A helical minibinder against TsaE

The starting design was a 77-residue minibinder that laid two helices against TsaE, a tRNA threonylcarbamoyladenosine biosynthesis protein from Hydrogenophilus.

Target sequence: MNTDASFTTTAHLENEAETGAFARRVAPCFVATRGIVTLTGPLGAGKTTFVRALLNALGHHGPVKSPTYTLVEPYPDLAVPVYHFDYYRFADPEEFRWGGFDEYFQPENLCLVEWPEKAHPYLPSPDWQVRIAIEATGSRLLTLGACSTAAKRQWPALG

Starting design: PPEDLTPAEREEREAEARLEVFQFIRRRLQEKIRKLEGRPLTERERRILDRMRDRYAIARREIALLRELLAEMDRAR

Predicted structure:
Amino acid sequence: MNTDASFTTTAHLENEAETGAFARRVAPCFVATRGIVTLTGPLGAGKTTFVRALLNALGHHGPVKSPTYTLVEPYPDLAVPVYHFDYYRFADPEEFRWGGFDEYFQPENLCLVEWPEKAHPYLPSPDWQVRIAIEATGSRLLTLGACSTAAKRQWPALG
Amino acid sequence: PPEDLTPAEREEREAEARLEVFQFIRRRLQEKIRKLEGRPLTERERRILDRMRDRYAIARREIALLRELLAEMDRAR
Repeated sequence: MNTDASFTTTAHLENEAETGAFARRVAPCFVATRGIVTLTGPLGAGKTTFVRALLNALGHHGPVKSPTYTLVEPYPDLAVPVYHFDYYRFADPEEFRWGGFDEYFQPENLCLVEWPEKAHPYLPSPDWQVRIAIEATGSRLLTLGACSTAAKRQWPALG
Repeated sequence: PPEDLTPAEREEREAEARLEVFQFIRRRLQEKIRKLEGRPLTERERRILDRMRDRYAIARREIALLRELLAEMDRAR
């Protein structure tokens, strides 16, 4: 249900430049799908690096920090409206319901969500899942999955 | 159109968007805080209210900083 092997791919990333290249490659698919992209992985795995590279590919050239304390950061002037969320500091998943975050999860928006498990089960099902693991060598293993019908329609363009 | 904006105009629009977001969050938290205030609370509800108040304070601080930033940008024009 959440993961379909036919719509899953894995990339080995040696450094931030490779993370950036991967983000640039998937950006058109994320823009065409919109909706929700979840990012999972341990602290320091490169989730925010991936988000920064993705936002850069979409035309943002200013600083990008994860909104750990503020919970959300809007990017209104890109190809589509983008919102970056970070739920690392949630003590209770119900905190998702306090701020009206569902207002931002509209079909026309691209929502990038770090630490989505902290908001389970209130966060809607994602269109795309990105998981980044740290390998013993220090490199990264990125797993990308298309979860929704809309995301799966974009899968052939990913190549 | 986004491609017609100068870097300064983009920065201003980003600050305005952030302001709108935190104003929305503040309003939603205020509504929920008011529902809990003024009645006896369980220990769990008390912890929830404390965390809501902390989040509310963050939103208020961000609003104040963004209003100051936008005022500075307006004067620089």

Helix 1 ran from the target's D77 loop, across the strand carrying E73 and P74, to E103 and Y104. Both helices gathered around the target's W98, and helix 2 offered arginines to the nearby D92, E94 and E95. All structures and changes in binding described here came from computation, not experiment. Each step was compared with the baseline, the best design up to that point.

The first step, R13→Q and F24→Q in helix 1, was predicted to bind worse. R13 had formed a salt bridge with the target's D77, whereas glutamine only rested on P76. Q24 hydrogen-bonded to the target's E103 but gave up the ring's packing on G100 and Y104. Either loss could have mattered, and the pair was dropped.

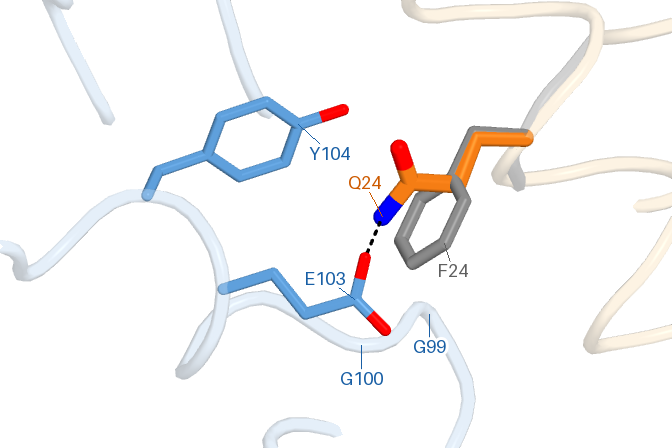
F24→Q beside the target's G100, E103 and Y104, with the old side chain gray, the new one orange and target residues blue. Here and below, any dashes link polar atoms that lie close in one sampled model; some don't hold up in repeat predictions, and the text doesn't count them.

With P2→A in the N-terminal loop and K32→Q in helix 1, predicted binding was essentially unchanged. A2 settled against the target's D77, while Q32 merely grazed W98, on which the lysine had lain. These small shifts may have offset each other, and the baseline stood.

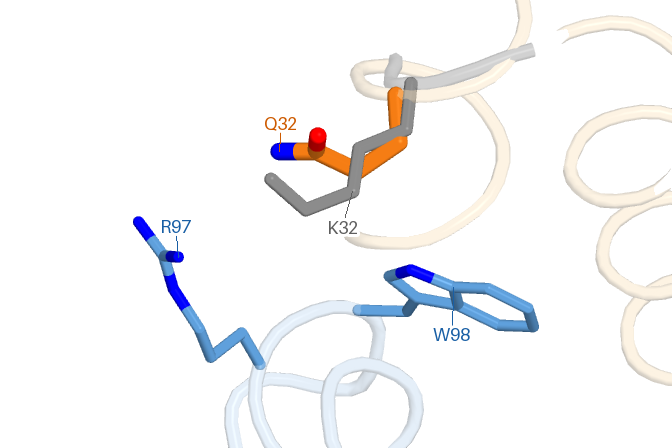
K32→Q near the target's R97 and W98.

P2→F with R28→I reduced predicted binding and was discarded. F2 found no lasting partner. In helix 1, R28 had lain against the target's G99, and the shorter, branched isoleucine only brushed that loop, perhaps for lack of reach.

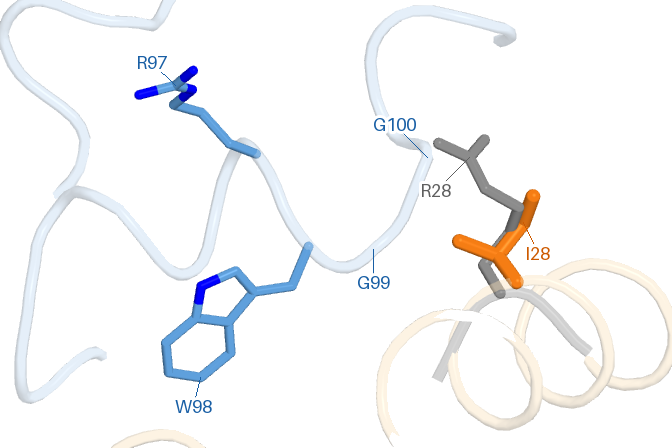
R28→I facing the target's W98, G99 and G100.

M52→F and R55→D, both in helix 2, made predicted binding far worse and were rejected. No reliable pose emerged, so the new contacts were unknown. M52 had packed against the target's W98, and R55 had covered L71 and paired with E95. An aspartate could have repelled that glutamate, and a rigid ring might have crowded W98.

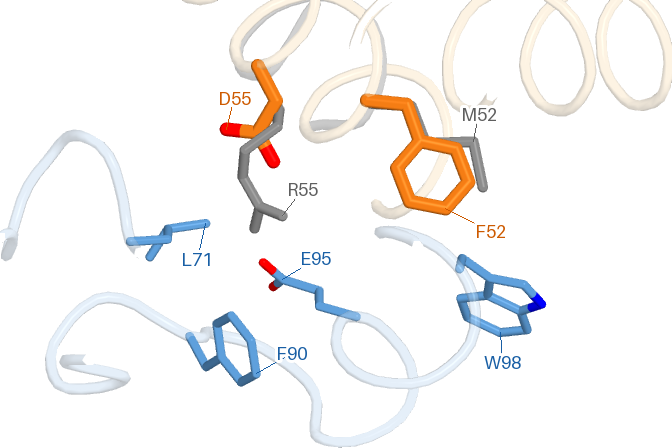
R55→D and M52→F with the target's L71, E95 and W98.

The design carrying F22→I and K32→R in helix 1 was predicted to bind much worse. The binder shifted to a different pose, in which I22 lost the phenylalanine's contact with the target's T70. R32 hydrogen-bonded to the backbone of the target's R97 and W98, but those bonds belonged to a less favorable arrangement. Neither mutation was kept.

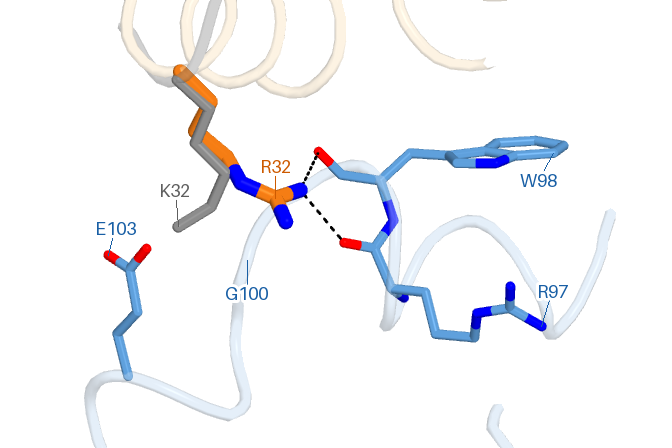
K32→R near the target's R97, W98 and G100, with the old binder laid onto the new pose.

R18→E and V21→A, in the middle of helix 1, sharply reduced predicted binding and were set aside. The binder could not be placed with confidence. R18 had bridged to the target's E73, and V21 had packed against P74 and Y104. Reversing the charge probably introduced repulsion, while alanine would have left less nonpolar surface to bury.

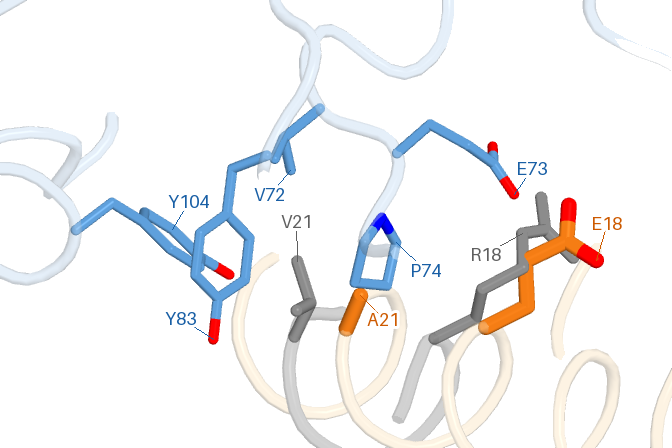
R18→E and V21→A opposite the target's E73, P74 and Y104.

F22→H and F24→R in helix 1 improved predicted binding, and both entered the baseline. H22 kept a ring against the target's T70. R24 still packed on Y104 and added a salt bridge to E103, as did the binder's R28. The R28 bridge had also appeared with Q24, so it was unlikely to be the whole explanation. Arginine plausibly suited position 24 by combining a long stem for packing with a charge for the glutamate.

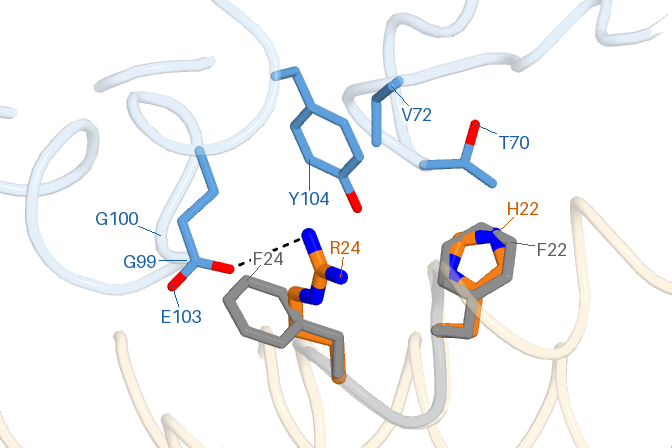
F24→R and F22→H with the target's T70, E103 and Y104.

Predicted binding fell with P1→E at the N-terminus and K32→M in helix 1, and the baseline was retained. P1 had only skimmed the target's L78 and A79, and E1 made no stable contact. Methionine lay on W98 as lysine had. The contacts did not explain the decline, although both mutations made the binder more negative against an acidic site.

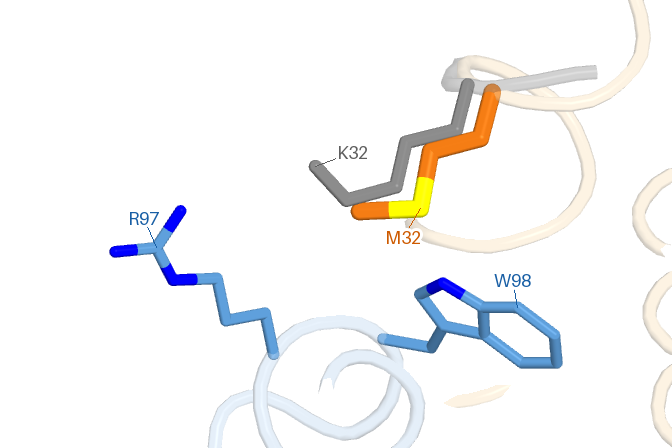
K32→M beside the target's R97 and W98.

R13→Y and L29→Y in helix 1 gave a design predicted to bind far worse, which was abandoned. Y13 packed on the target's P76 and D77 without a salt bridge, and the binder's R10 took over that pairing while losing its backbone hydrogen bond. Y29 kept the leucine's contact with W98 and reached G99, but the binder's R51 came away from W98, suggesting crowding around the tryptophan.

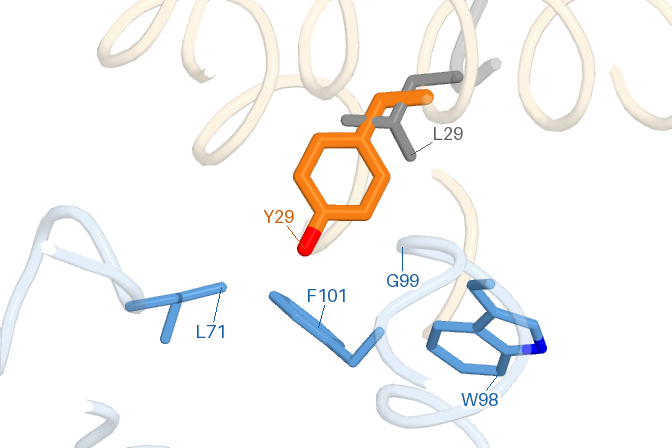
L29→Y near the target's W98 and G99.

Combining R13→K in helix 1 with R55→E in helix 2 reduced predicted binding, so neither was adopted. Lysine preserved the salt bridge to the target's D77. In this baseline R55 had packed on L71 and hydrogen-bonded to the Y69 backbone. E55 lost those contacts and, despite pairing with the target's R89, sat close to the like charge of E95. As with aspartate earlier, an acid seemed ill suited here.

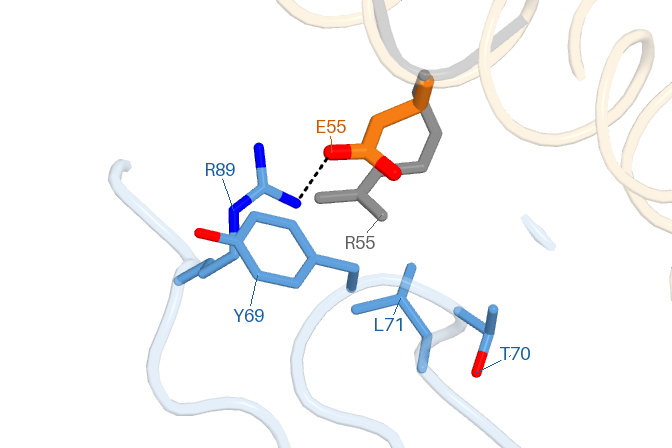
R55→E among the target's Y69, L71 and R89.

After A17→M and R18→Q in helix 1, predicted binding was greatly reduced, and the baseline stayed. M17 extended the alanine's packing on the target's P74 and P76 to Y83. Q18 hydrogen-bonded to the V72 backbone but surrendered the salt bridge with E73. Both replacements of R18 had thus accompanied large losses, which suggested that its charge mattered, though the bulk of methionine could also have contributed.

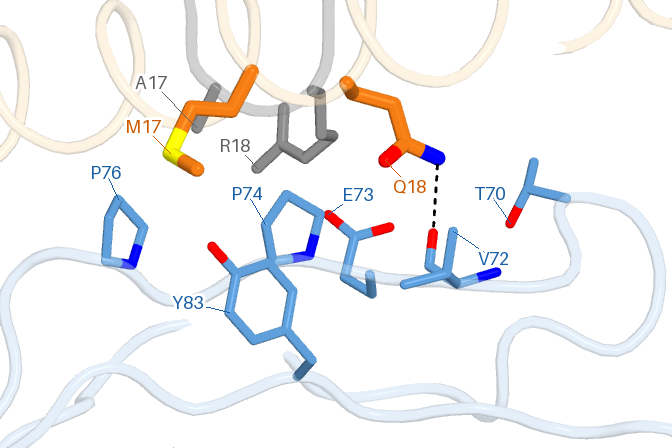
R18→Q and A17→M along the target's V72, E73, P74, P76 and Y83.

R13→Y in helix 1, this time with R51→L in helix 2, was predicted to bind worse and was not carried forward. Y13 again lacked the salt bridge to the target's D77. Leucine retained the packing on A91 and W98, but could reproduce neither the arginine's bridge to E95 nor its hydrogen bond to the R89 backbone. Nonpolar contact alone was probably an incomplete substitute.

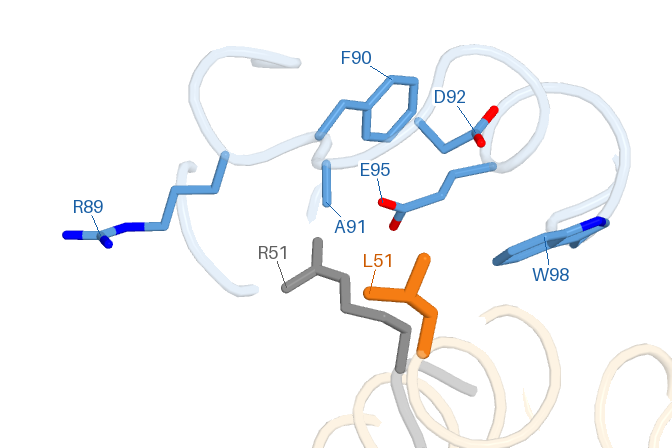
R51→L beside the target's R89, A91, E95 and W98.

E3→L in the N-terminal loop and E62→Q in helix 2 left predicted binding, and the baseline, as they were. L3 removed a negative charge near the target's D77 but made no lasting contact. Q62 rested on T70 just as glutamate had, suggesting that this contact did not depend on charge.

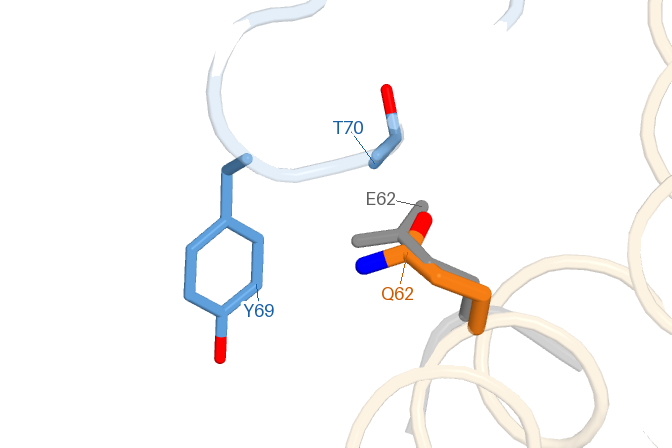
E62→Q next to the target's Y69 and T70.

H22→F and K32→Q in helix 1 lowered predicted binding and were rejected. Both rings at position 22 packed on the target's T70, while Q32 again loosened the contact with W98. Since K32→Q had been tolerated earlier, albeit in a different background, the result hinted that the polar histidine suited the threonine better than phenylalanine did.

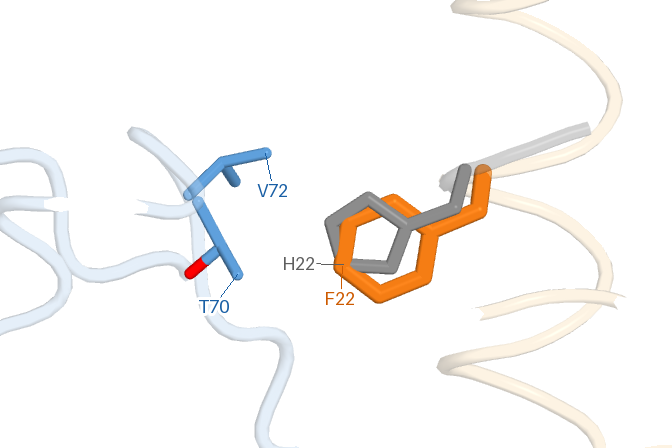
H22→F by the target's T70 and V72.

P2→I in the N-terminal loop and R28→Y in helix 1 made no appreciable difference to predicted binding and were not retained. I2 touched the target's D77 in place of A79. Y28 exchanged the salt bridge to E103 for a hydrogen bond and spread across W98, G99 and G100. The trade appeared even, perhaps because tyrosine, unlike isoleucine, offered both reach and a polar tip.

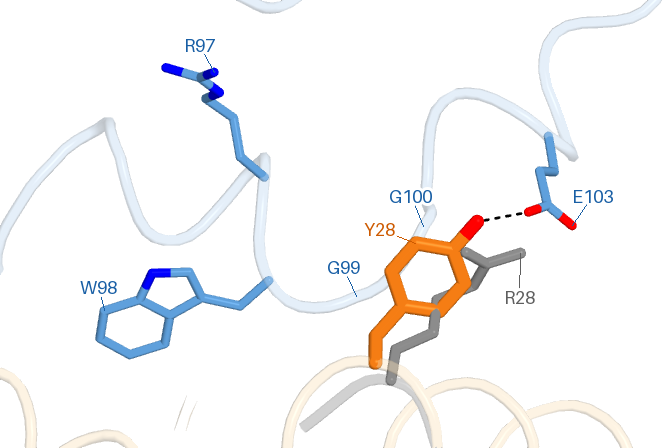
R28→Y across the target's W98, G99, G100 and E103.

With I48→Y and R55→Y in helix 2, the design was predicted to bind about as well as the baseline, which remained in place. Y48 kept the contact with the target's W98 and hydrogen-bonded to D92. Y55 packed on L71 and W98 and hydrogen-bonded to E95. The loss of R55's bond to the Y69 backbone, and of the binder's L29 contact with W98, may have cancelled these gains.

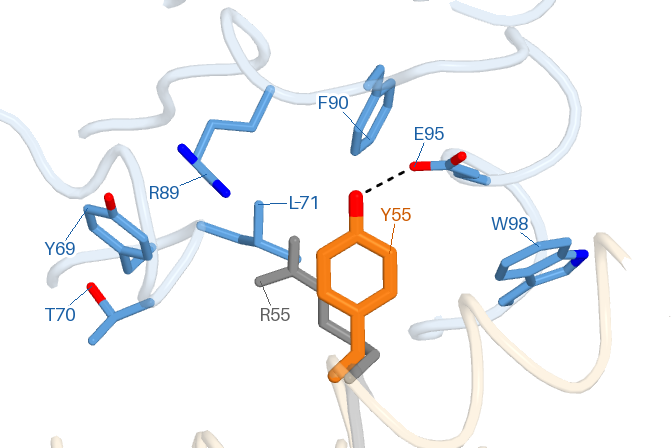
R55→Y among the target's Y69, L71, E95 and W98.

The design with R10→Y and E14→L, early in helix 1, was predicted to bind better and became the baseline. R10 had hydrogen-bonded to the backbone of the target's D77, whereas Y10 bonded to H60 and packed against H60, D77 and L78. L14 lay on Y75, where the glutamate had touched P76. Wider packing and the removal of an acid near D77 were both plausible causes, and the mutations were not tested apart.

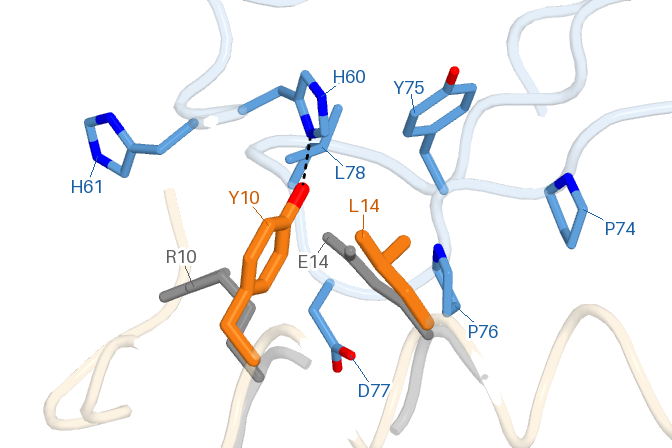
R10→Y and E14→L facing the target's H60, Y75, P76, D77 and L78.

The best design overall carried R10→Y, E14→L, F22→H and F24→R. It had a confidently modelled interface and was predicted to bind far better than the start.

Final design: PPEDLTPAEYEERLAEARLEVHQRIRRRLQEKIRKLEGRPLTERERRILDRMRDRYAIARREIALLRELLAEMDRAR

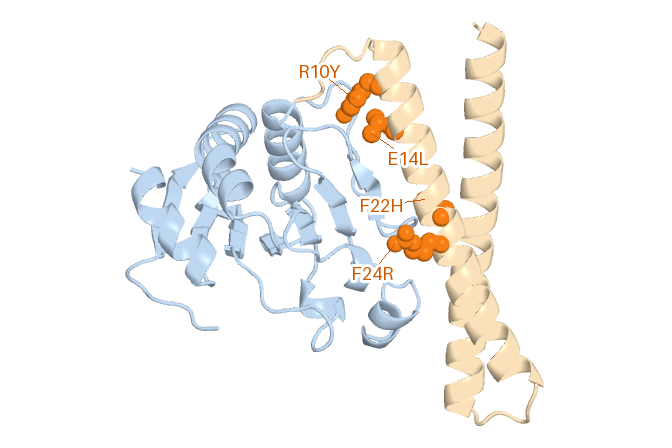
The whole final complex, with the target pale blue, the binder pale orange and side chains that differ from the start as orange spheres.

Because mutations came in pairs, the preferences of single positions remained inferences. The predictions favored positive charges facing the target's acids: R13 at D77, R18 at E73, R24 at E103 and R51 at E95. Positions 28 and 55 accepted arginine or tyrosine, both able to pack and donate a hydrogen bond. Tyrosine at 10 and leucine at 14 suited the target's H60, Y75 and L78, and histidine at 22 suited T70. The best design also kept the compact A17 and V21 against the target's P74, and L29, K32, I48 and M52 around W98. The predictions argued against acids at 18 or 55, against stripping the charge from 13, 18 or 51, and, more tentatively, against added bulk at 17, 29 or 52.